Engineer: The target is a DUF5666 domain-containing protein from bacteria, and the binder is a nanobody. The site poses a mixed problem: greasy strand residues lie beside loops that carry acidic side chains, exposed backbone and several prolines. A binder has to cover the greasy part without leaving the polar part unsatisfied. These are the two starting sequences, each numbered sequentially from its first residue.

Target: MPNIAVEGDVIAIPGTTPYPPAVSGAWLSGPVTYANYSKVSINGVGVIYEARCTFTFTGVGPTPPGNPVSGTEDLTLSAGDTAVNGAQSSVLLDGDMETGTYGNQLQVVAPANPAATG

Starting nanobody: QVQLVESGGGLVQAGGSLRLSCAASGSILSINSMGWYRQAPGKQRELVAAITINGHTLYADSVKGRFTLSRDNAKNTVYLQMNSLKPEDTAVYYCNVFDTRDYWGQGTQVTVSS

Co-folded model of the target and the binder:
Amino acid sequence: MPNIAVEGDVIAIPGTTPYPPAVSGAWLSGPVTYANYSKVSINGVGVIYEARCTFTFTGVGPTPPGNPVSGTEDLTLSAGDTAVNGAQSSVLLDGDMETGTYGNQLQVVAPANPAATG
Amino acid sequence: QVQLVESGGGLVQAGGSLRLSCAASGSILSINSMGWYRQAPGKQRELVAAITINGHTLYADSVKGRFTLSRDNAKNTVYLQMNSLKPEDTAVYYCNVFDTRDYWGQGTQVTVSS
Repeated sequence: MPNIAVEGDVIAIPGTTPYPPAVSGAWLSGPVTYANYSKVSINGVGVIYEARCTFTFTGVGPTPPGNPVSGTEDLTLSAGDTAVNGAQSSVLLDGDMETGTYGNQLQVVAPANPAATG
Repeated sequence: QVQLVESGGGLVQAGGSLRLSCAASGSILSINSMGWYRQAPGKQRELVAAITINGHTLYADSVKGRFTLSRDNAKNTVYLQMNSLKPEDTAVYYCNVFDTRDYWGQGTQVTVSS
């Protein structure tokens, strides 16, 4: 079973696909924000079911050359829901990942501490 | 304002080792994550290694087992120990620090010769 994610366990990775119609530019990640269950924690840190991040693009387009282009992509990484994993998938787990249209990602990196978290 | 000081890049023979460091200083509120990206000429930038505020590390598949990321929280410094270097590791390596926003270093060249 993958480890349960808590606040701080999600990395935002900026993508490399320009926001249309840009031909060049860069994405930057904003803060990762979390949703947790109000009374569920591990070592005083909230267990999360959702992580969100707004990525912001700044670049230039071809028409005219150098024309400024900006944009955003909002990603939401949510605990999955399947008939088999409904209760067990009500929280984010190590390895859960969301990839956006422009290659922006949110990825859970949760601790491998079997003795402490049990 | 966060300032990044990168060091440790250079030229090394294949099979050799290098240790990169990146120290964050300035108006630091709370470091959420630190890590390294790299970009070779004509290629897209890729994540090499990152460490979260909770101390968890993520490595690119191409460097697992050869590279080790560590963090000194007292010094707001991240280290990348690079062992068993290969010519395909040649790239500019960029330190990335997220405090309240992304901060990026100027890059340090790593060149691995055969």

Analyst: One caution covers everything here: the structures and the binding outcomes alike are computed estimates, plausible perhaps, but not measurements. In the starting model, the binder's second CDR loop (CDR2) does much of the work. Its Asn54 hydrogen-bonds to the target's Asp9 and to the backbone of target Glu7, while its His56 bonds to Asp9 and to the backbone of target Val109. Binder Leu58 lies on target Ile11, Gln107 and Val109. From CDR3, binder Phe98 covers target Gly30 and Pro31, and Asp102 hydrogen-bonds to target Ser29. Framework residues add more, including Trp104 against target Leu28.

Engineer: The starting design is the first reference. Trial 1 makes two substitutions: serine in place of Thr52, in CDR2, and glycine in place of Asp102, in CDR3. How would you describe their joint impact on binding?

Analyst: Positive, most likely; the pair is predicted to bind better and becomes the reference. Thr52 packs against target Ile11, and Ser52 keeps only light contact there. Asp102 gives up its hydrogen bonds to target Ser29, since glycine has no side chain to make them. In exchange, binder Trp104 now reaches target Pro14 and the backbone of target Trp27, and binder Arg45 packs on target Thr16. Perhaps the smaller residues let the neighbours settle closer, but the trial can't say which substitution matters.

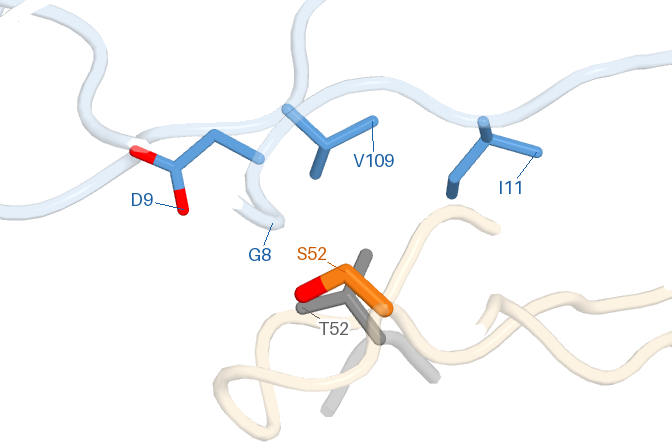
Thr52 to Ser near target residues Gly8, Asp9, Ile11 and Val109, with the old side chain in gray, the new one in orange and the target in blue. In every panel, a dashed line is a polar contact in that particular model; the text follows the consensus of the predictions, so the two can differ.

Engineer: Trial 2 puts valine in place of Phe98, in CDR3. Is the binding of the nanobody to the target lower or higher afterwards?

Analyst: Higher, by prediction, so Val98 joins the reference. The phenylalanine ring packs on target Ser29. Valine is much smaller and only skims target Ala12, Ser29, Gly30 and Pro31. No new contact accounts for the gain; a tentative reading is that a large aromatic ring is more than this spot needs.

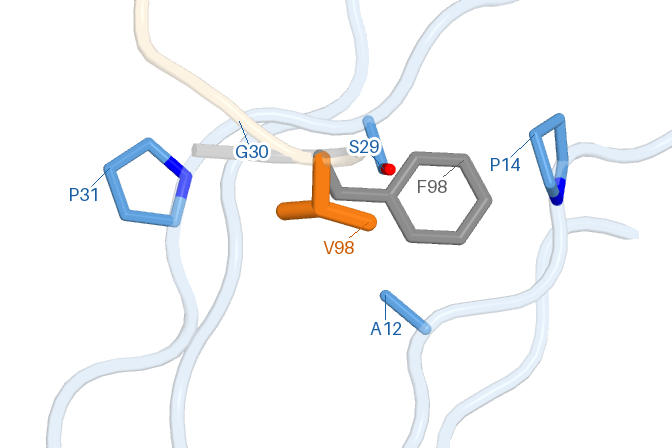
Phe98 to Val beside target residues Ala12, Pro14, Ser29, Gly30 and Pro31.

Engineer: Trial 3 turns to CDR2, with leucine in place of His56. If the nanobody carried it, would its binding to the target get stronger?

Analyst: No, it would weaken instead, and by a large margin in the predictions. The reference stays as it is. His56 hydrogen-bonds to target Asp9 and to the backbone of target Val109, and it also packs on target Val109, Pro111 and Pro114. Leucine could still offer grease, but its side chain can't hydrogen-bond. That loss probably matters, because the model no longer places the variant with any confidence.

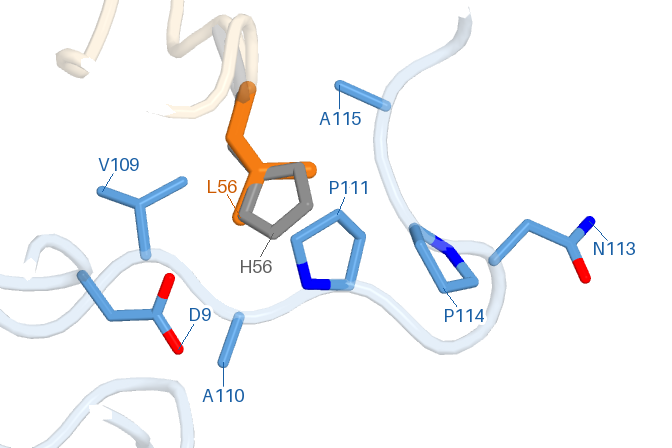
His56 to Leu, with the variant laid onto the earlier design's pose, near target residues Asp9, Val109, Ala110, Pro111 and Pro114.

Engineer: Trial 4 puts valine in place of Ile53, also in CDR2. What is the expected binding outcome?

Analyst: Probably unchanged binding, so the reference keeps Ile53. Isoleucine packs on target Gly8, and valine does the same. The two side chains are both greasy and branched, differing by one carbon, and the contact seems to tolerate the trim.

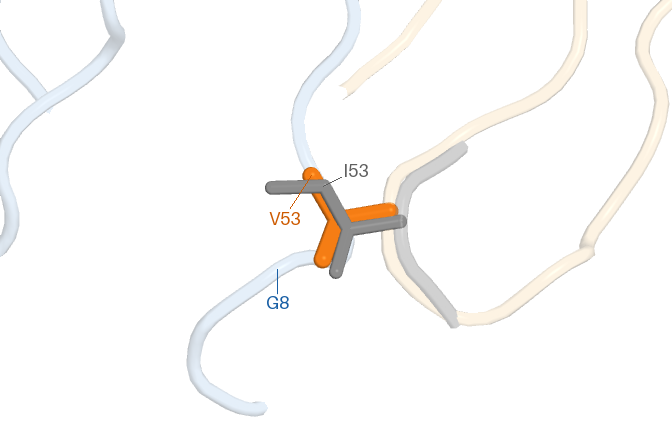
Ile53 to Val against target residue Gly8.

Engineer: Trial 5 is alanine in place of Thr57, a little further along CDR2. What would you expect if it were applied to the nanobody and then tested against the target?

Analyst: Expect roughly unchanged binding, going by the model; Thr57 stays in the reference. Threonine only grazes target Val109, and so does alanine. Binder Asp99 picks up packing on target Pro31, with no visible benefit. The likely reason for the flat result is that this side chain has little contact to lose.

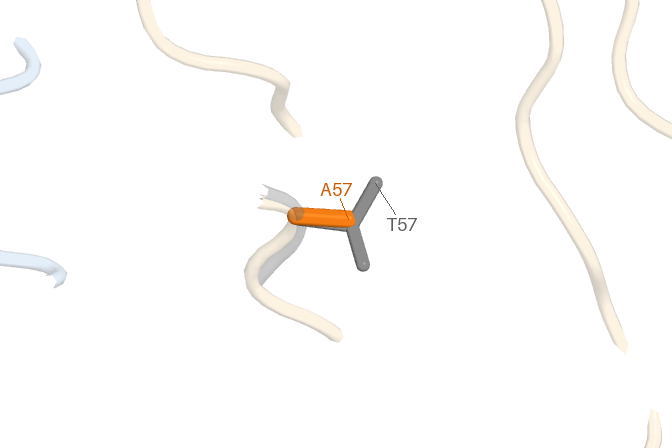
Thr57 to Ala, with no target residue close enough to be drawn.

Engineer: Trial 6 places aspartate where Asn54 sits, at the heart of the CDR2 contacts. Does that weaken binding?

Analyst: Yes, it does, and severely, according to the prediction. The reference keeps Asn54. That asparagine hydrogen-bonds to target Asp9 and to the backbone of target Glu7, and it packs on target Gly8. Aspartate is nearly the same size but normally carries a negative charge, and it would face two acidic target residues. Repulsion is the probable cause; the variant's pose can't be trusted, so its own contacts can't be read.

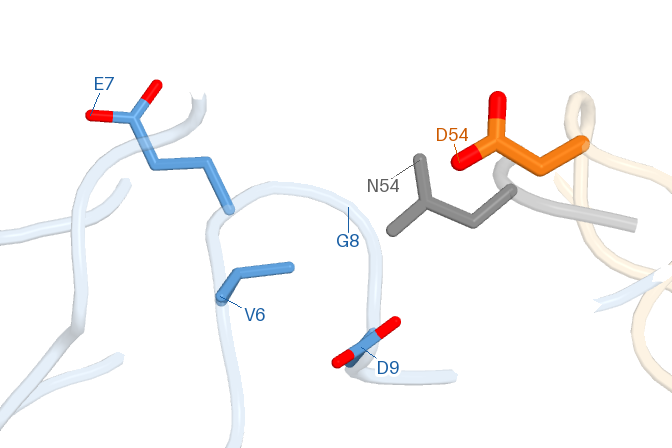
Asn54 to Asp, with the variant laid onto the earlier design's pose, near target residues Val6, Glu7, Gly8 and Asp9.

Engineer: Trial 7 returns to CDR3, with threonine in place of Val98. How would you describe its impact on binding?

Analyst: Negligible, most likely, and Val98 remains in the reference. Both side chains lie lightly against target Ala12, Ser29, Gly30 and Pro31. Binder Asn54 gains a hydrogen bond to the backbone of target Gly8, yet the predicted binding doesn't move. Threonine and valine are close in size, which may count for more here than the added hydroxyl.

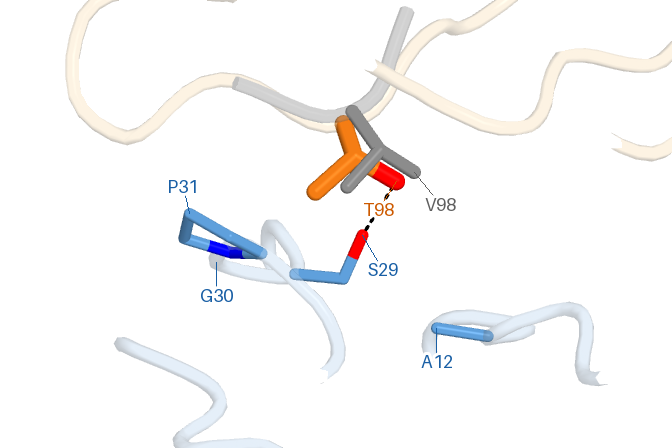
Val98 to Thr near target residues Ala12, Ser29, Gly30 and Pro31.

Engineer: Trial 8 makes two substitutions in CDR2: glutamine in place of Ile51 and serine in place of Gly55. Is binding lower or higher with both in place?

Analyst: Neither; it is predicted to be essentially the same, and the reference is unchanged. Ile51 has only slight contact with target Ile11, and Gln51 has no more. Position 55 has no steady contact with the target as either glycine or serine. With so little at stake at either place, a flat result is unsurprising, though the two effects aren't separated.

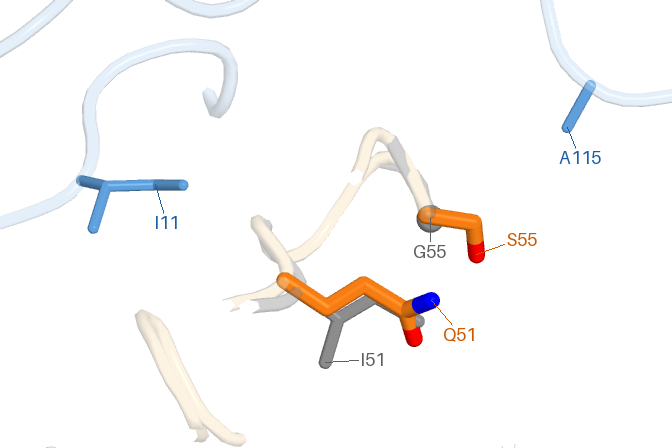
Ile51 to Gln and Gly55 to Ser, with target residues Ile11 and Ala115 drawn.

Engineer: Trial 9 revisits a position altered earlier, putting asparagine in place of Gly102, in CDR3. If the nanobody carried it, would its binding get stronger?

Analyst: No, the prediction is that it would weaken, so Gly102 stays. This is instructive, because the local contacts look richer. Asn102 packs on target Leu28 and hydrogen-bonds to target Ser29, both to its side chain and to its backbone, where glycine merely brushes those residues. Meanwhile, binder Trp104 loses its packing on target Pro14 and its hydrogen bond to the backbone of target Trp27. The likely reading is that the added side chain costs more at the tryptophan than it earns.

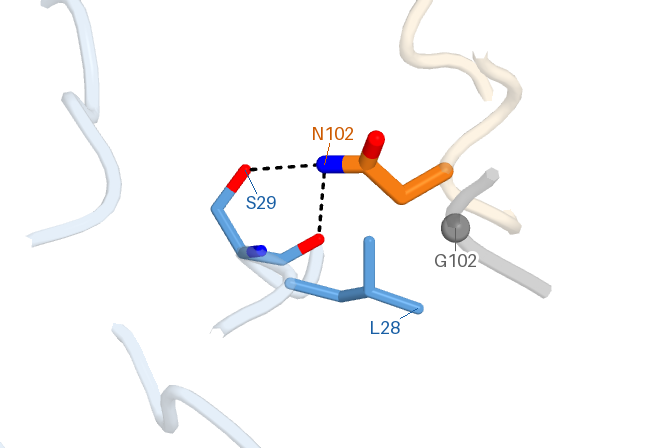
Gly102 to Asn beside target residues Leu28 and Ser29.

Engineer: Trial 10 puts alanine in place of Leu58, at the end of CDR2. What is the expected binding outcome?

Analyst: Probably diminished binding, with a large predicted drop; Leu58 stays in the reference. Leucine packs on target Val109. Alanine is too short to cover the same area, and the nanobody is modelled in a different pose, where Ala58 lies only loosely near target Ala26 and Leu28. Position 58 seems to need a side chain with some reach.

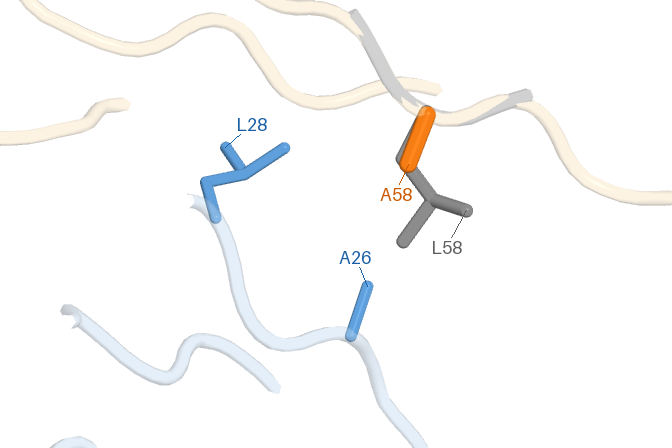
Leu58 to Ala, with the old binder laid onto the new pose, near target residues Ala26 and Leu28.

Engineer: Trial 11 makes two substitutions in CDR3: phenylalanine in place of Asn96 and leucine in place of Gly102. What would you expect if both were applied and the nanobody tested against the target?

Analyst: Expect much weaker binding, on the computed evidence. Neither is carried forward. Asn96 sits lightly by target Pro14 and Leu28, and Gly102 by target Leu28 and Ser29. Both replacements are bulkier and greasy, and the model finds no pose it can rely on. Crowding is a fair guess, but the pair can't show which residue does the harm.

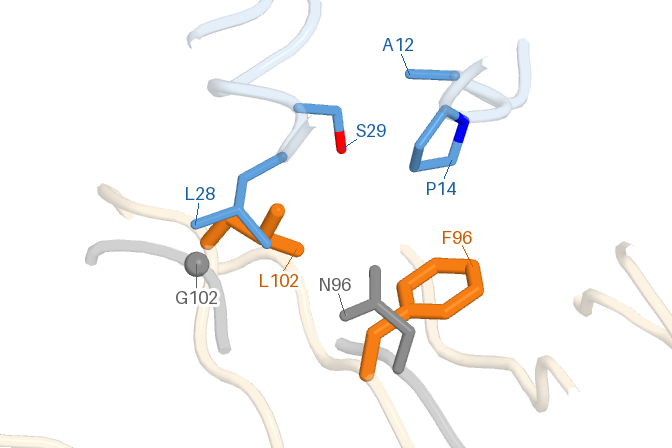
Asn96 to Phe and Gly102 to Leu near target residues Ala12, Pro14, Leu28 and Ser29.

Engineer: Trial 12 enlarges CDR3 elsewhere, with phenylalanine in place of Val98 and tyrosine in place of Thr100. Does the pair weaken binding?

Analyst: Yes, it is predicted to, so the reference keeps Val98 and Thr100. Phe98 now packs on target Ile11, and Tyr100 packs on target Pro31, where Thr100 has no steady contact. More aromatic contact therefore doesn't bring better predicted binding. This agrees with trial 2, where valine is favored over phenylalanine at 98, but the part played by Tyr100 remains unknown.

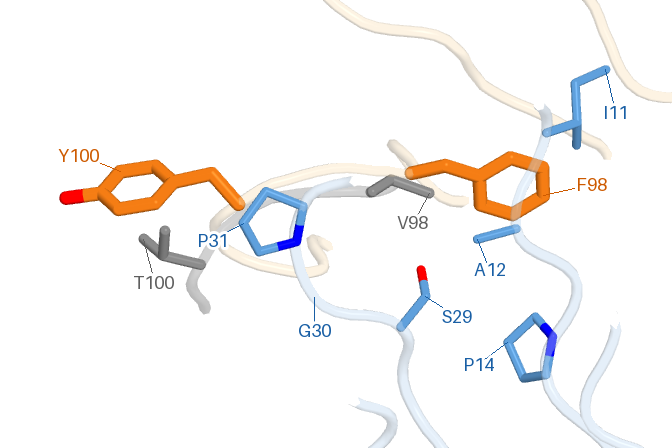
Val98 to Phe and Thr100 to Tyr near target residues Ile11, Ala12, Pro14, Ser29, Gly30 and Pro31.

Engineer: Trial 13 combines aspartate in place of Asn54, in CDR2, with asparagine in place of Asp99, in CDR3. How would you describe the impact on binding?

Analyst: Negative, most likely, and strongly so; the reference stands. Asn54 again gives up its place beside target Glu7, Gly8 and Asp9 to an acid, and again no dependable pose emerges. Asp99 only grazes target Ser29, Gly30 and Pro31. Since Asp54 alone is predicted to be just as damaging in kind, like charges facing each other may explain this result too. The effect of Asn99 can't be isolated.

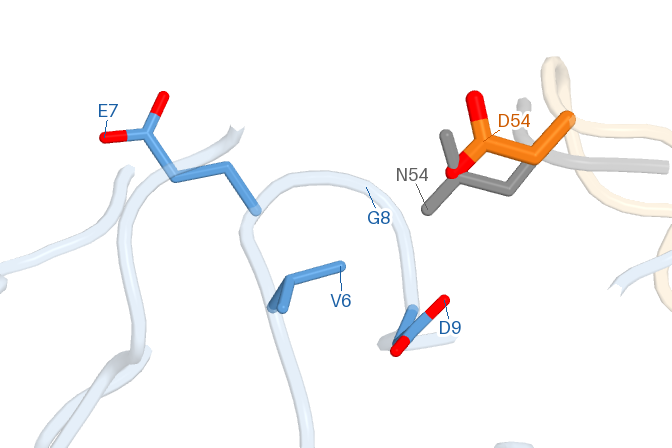
Asn54 to Asp, with the variant laid onto the earlier design's pose, near target residues Val6, Glu7, Gly8 and Asp9.

Engineer: Trial 14 goes back to position 58 in CDR2, with lysine in place of Leu58. Is binding lower or higher?

Analyst: Higher, by prediction, and Lys58 enters the reference. Leucine packs on target Val109. Lysine keeps that packing, adds target Gln107 and hydrogen-bonds to it. Binder His56 also gains packing on target Ala110, while Ala50 and Ser52 lose theirs on target Ile11. A long side chain with a polar end plausibly suits a spot where a greasy residue neighbours a polar one.

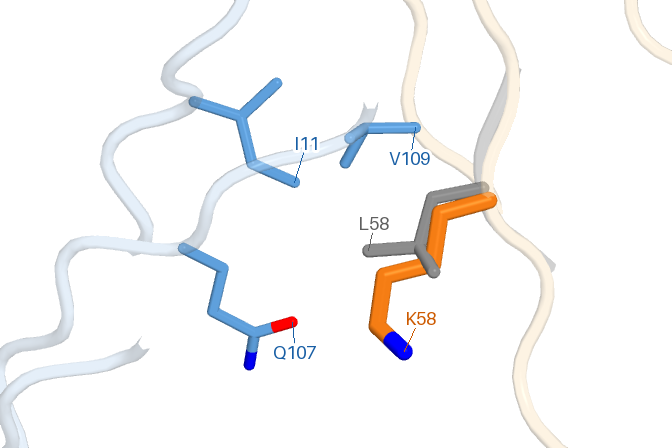
Leu58 to Lys near target residues Ile11, Gln107 and Val109.

Engineer: Trial 15 puts glycine in place of Asp99, in CDR3. If the nanobody carried it, would its binding get stronger?

Analyst: No, binding would stay about the same, as far as the model can tell, and Asp99 remains. In the reference, residue 99 makes a backbone-to-backbone hydrogen bond with target Ser29. With glycine that bond is absent, and only a light touch on target Pro31 is left. Evidently neither the acidic side chain nor that one bond counts for much in the prediction.

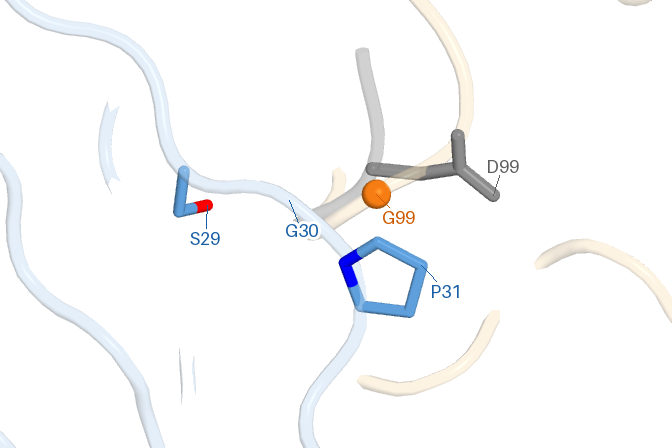
Asp99 to Gly near target residues Ser29, Gly30 and Pro31.

Engineer: Trial 16 moves to CDR1, with aspartate in place of Asn32. What is the expected binding outcome?

Analyst: Probably diminished binding, so Asn32 stays. Neither residue has a steady contact with the target, and no other contact changes noticeably. The contacts simply don't explain this one.

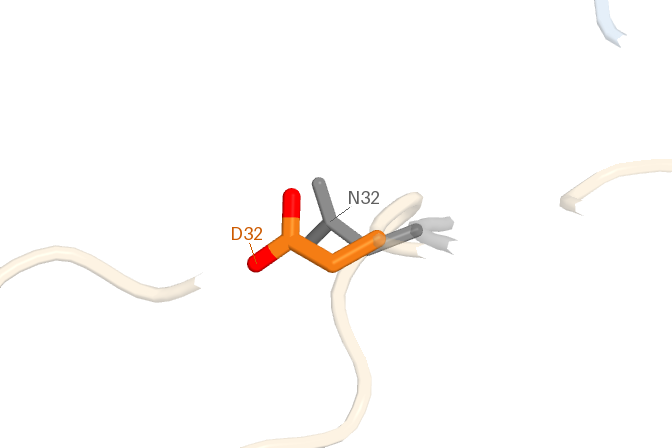
Asn32 to Asp, with no target residue close enough to be drawn.

Engineer: Which design stands as the overall best, then?

Analyst: The reference from trial 14, which carries Ser52, Lys58, Val98 and Gly102. It is predicted to bind far better than the starting design, though confidence in its modelled interface is only moderate.

Best nanobody: QVQLVESGGGLVQAGGSLRLSCAASGSILSINSMGWYRQAPGKQRELVAAISINGHTKYADSVKGRFTLSRDNAKNTVYLQMNSLKPEDTAVYYCNVVDTRGYWGQGTQVTVSS

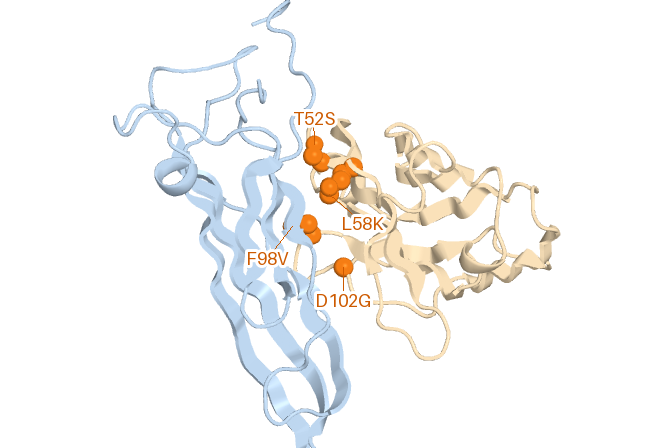
The whole final complex, with the target in pale blue, the nanobody in pale orange and the side chains that differ from the start as orange spheres.

Engineer: What does this target want from a binder?

Analyst: The predictions favor a polar anchor in CDR2. Position 54 wants a neutral hydrogen-bonding side chain, asparagine here, facing target Glu7 and Asp9; an acid there is to be avoided. Position 56 wants histidine, which both hydrogen-bonds and packs; leucine fails. Position 58 wants length, best with a polar end that reaches target Gln107, as lysine does, and not alanine. Position 53 needs only a modest greasy side chain against target Gly8.

In CDR3, the predictions favor restraint. Position 98 suits a small side chain such as valine or threonine better than phenylalanine. Position 102 seems best left as glycine: asparagine is worse despite its extra bonds, while the verdict on leucine is clouded by its partner substitution. That restraint appears to leave room for framework Trp104 to hold target Pro14, Trp27 and Leu28. Positions 51, 55, 57 and 99 look tolerant of the changes tried, so they offer freedom more than affinity. The broader lesson is to judge a substitution by what its neighbours keep or lose as well as by the contacts it adds.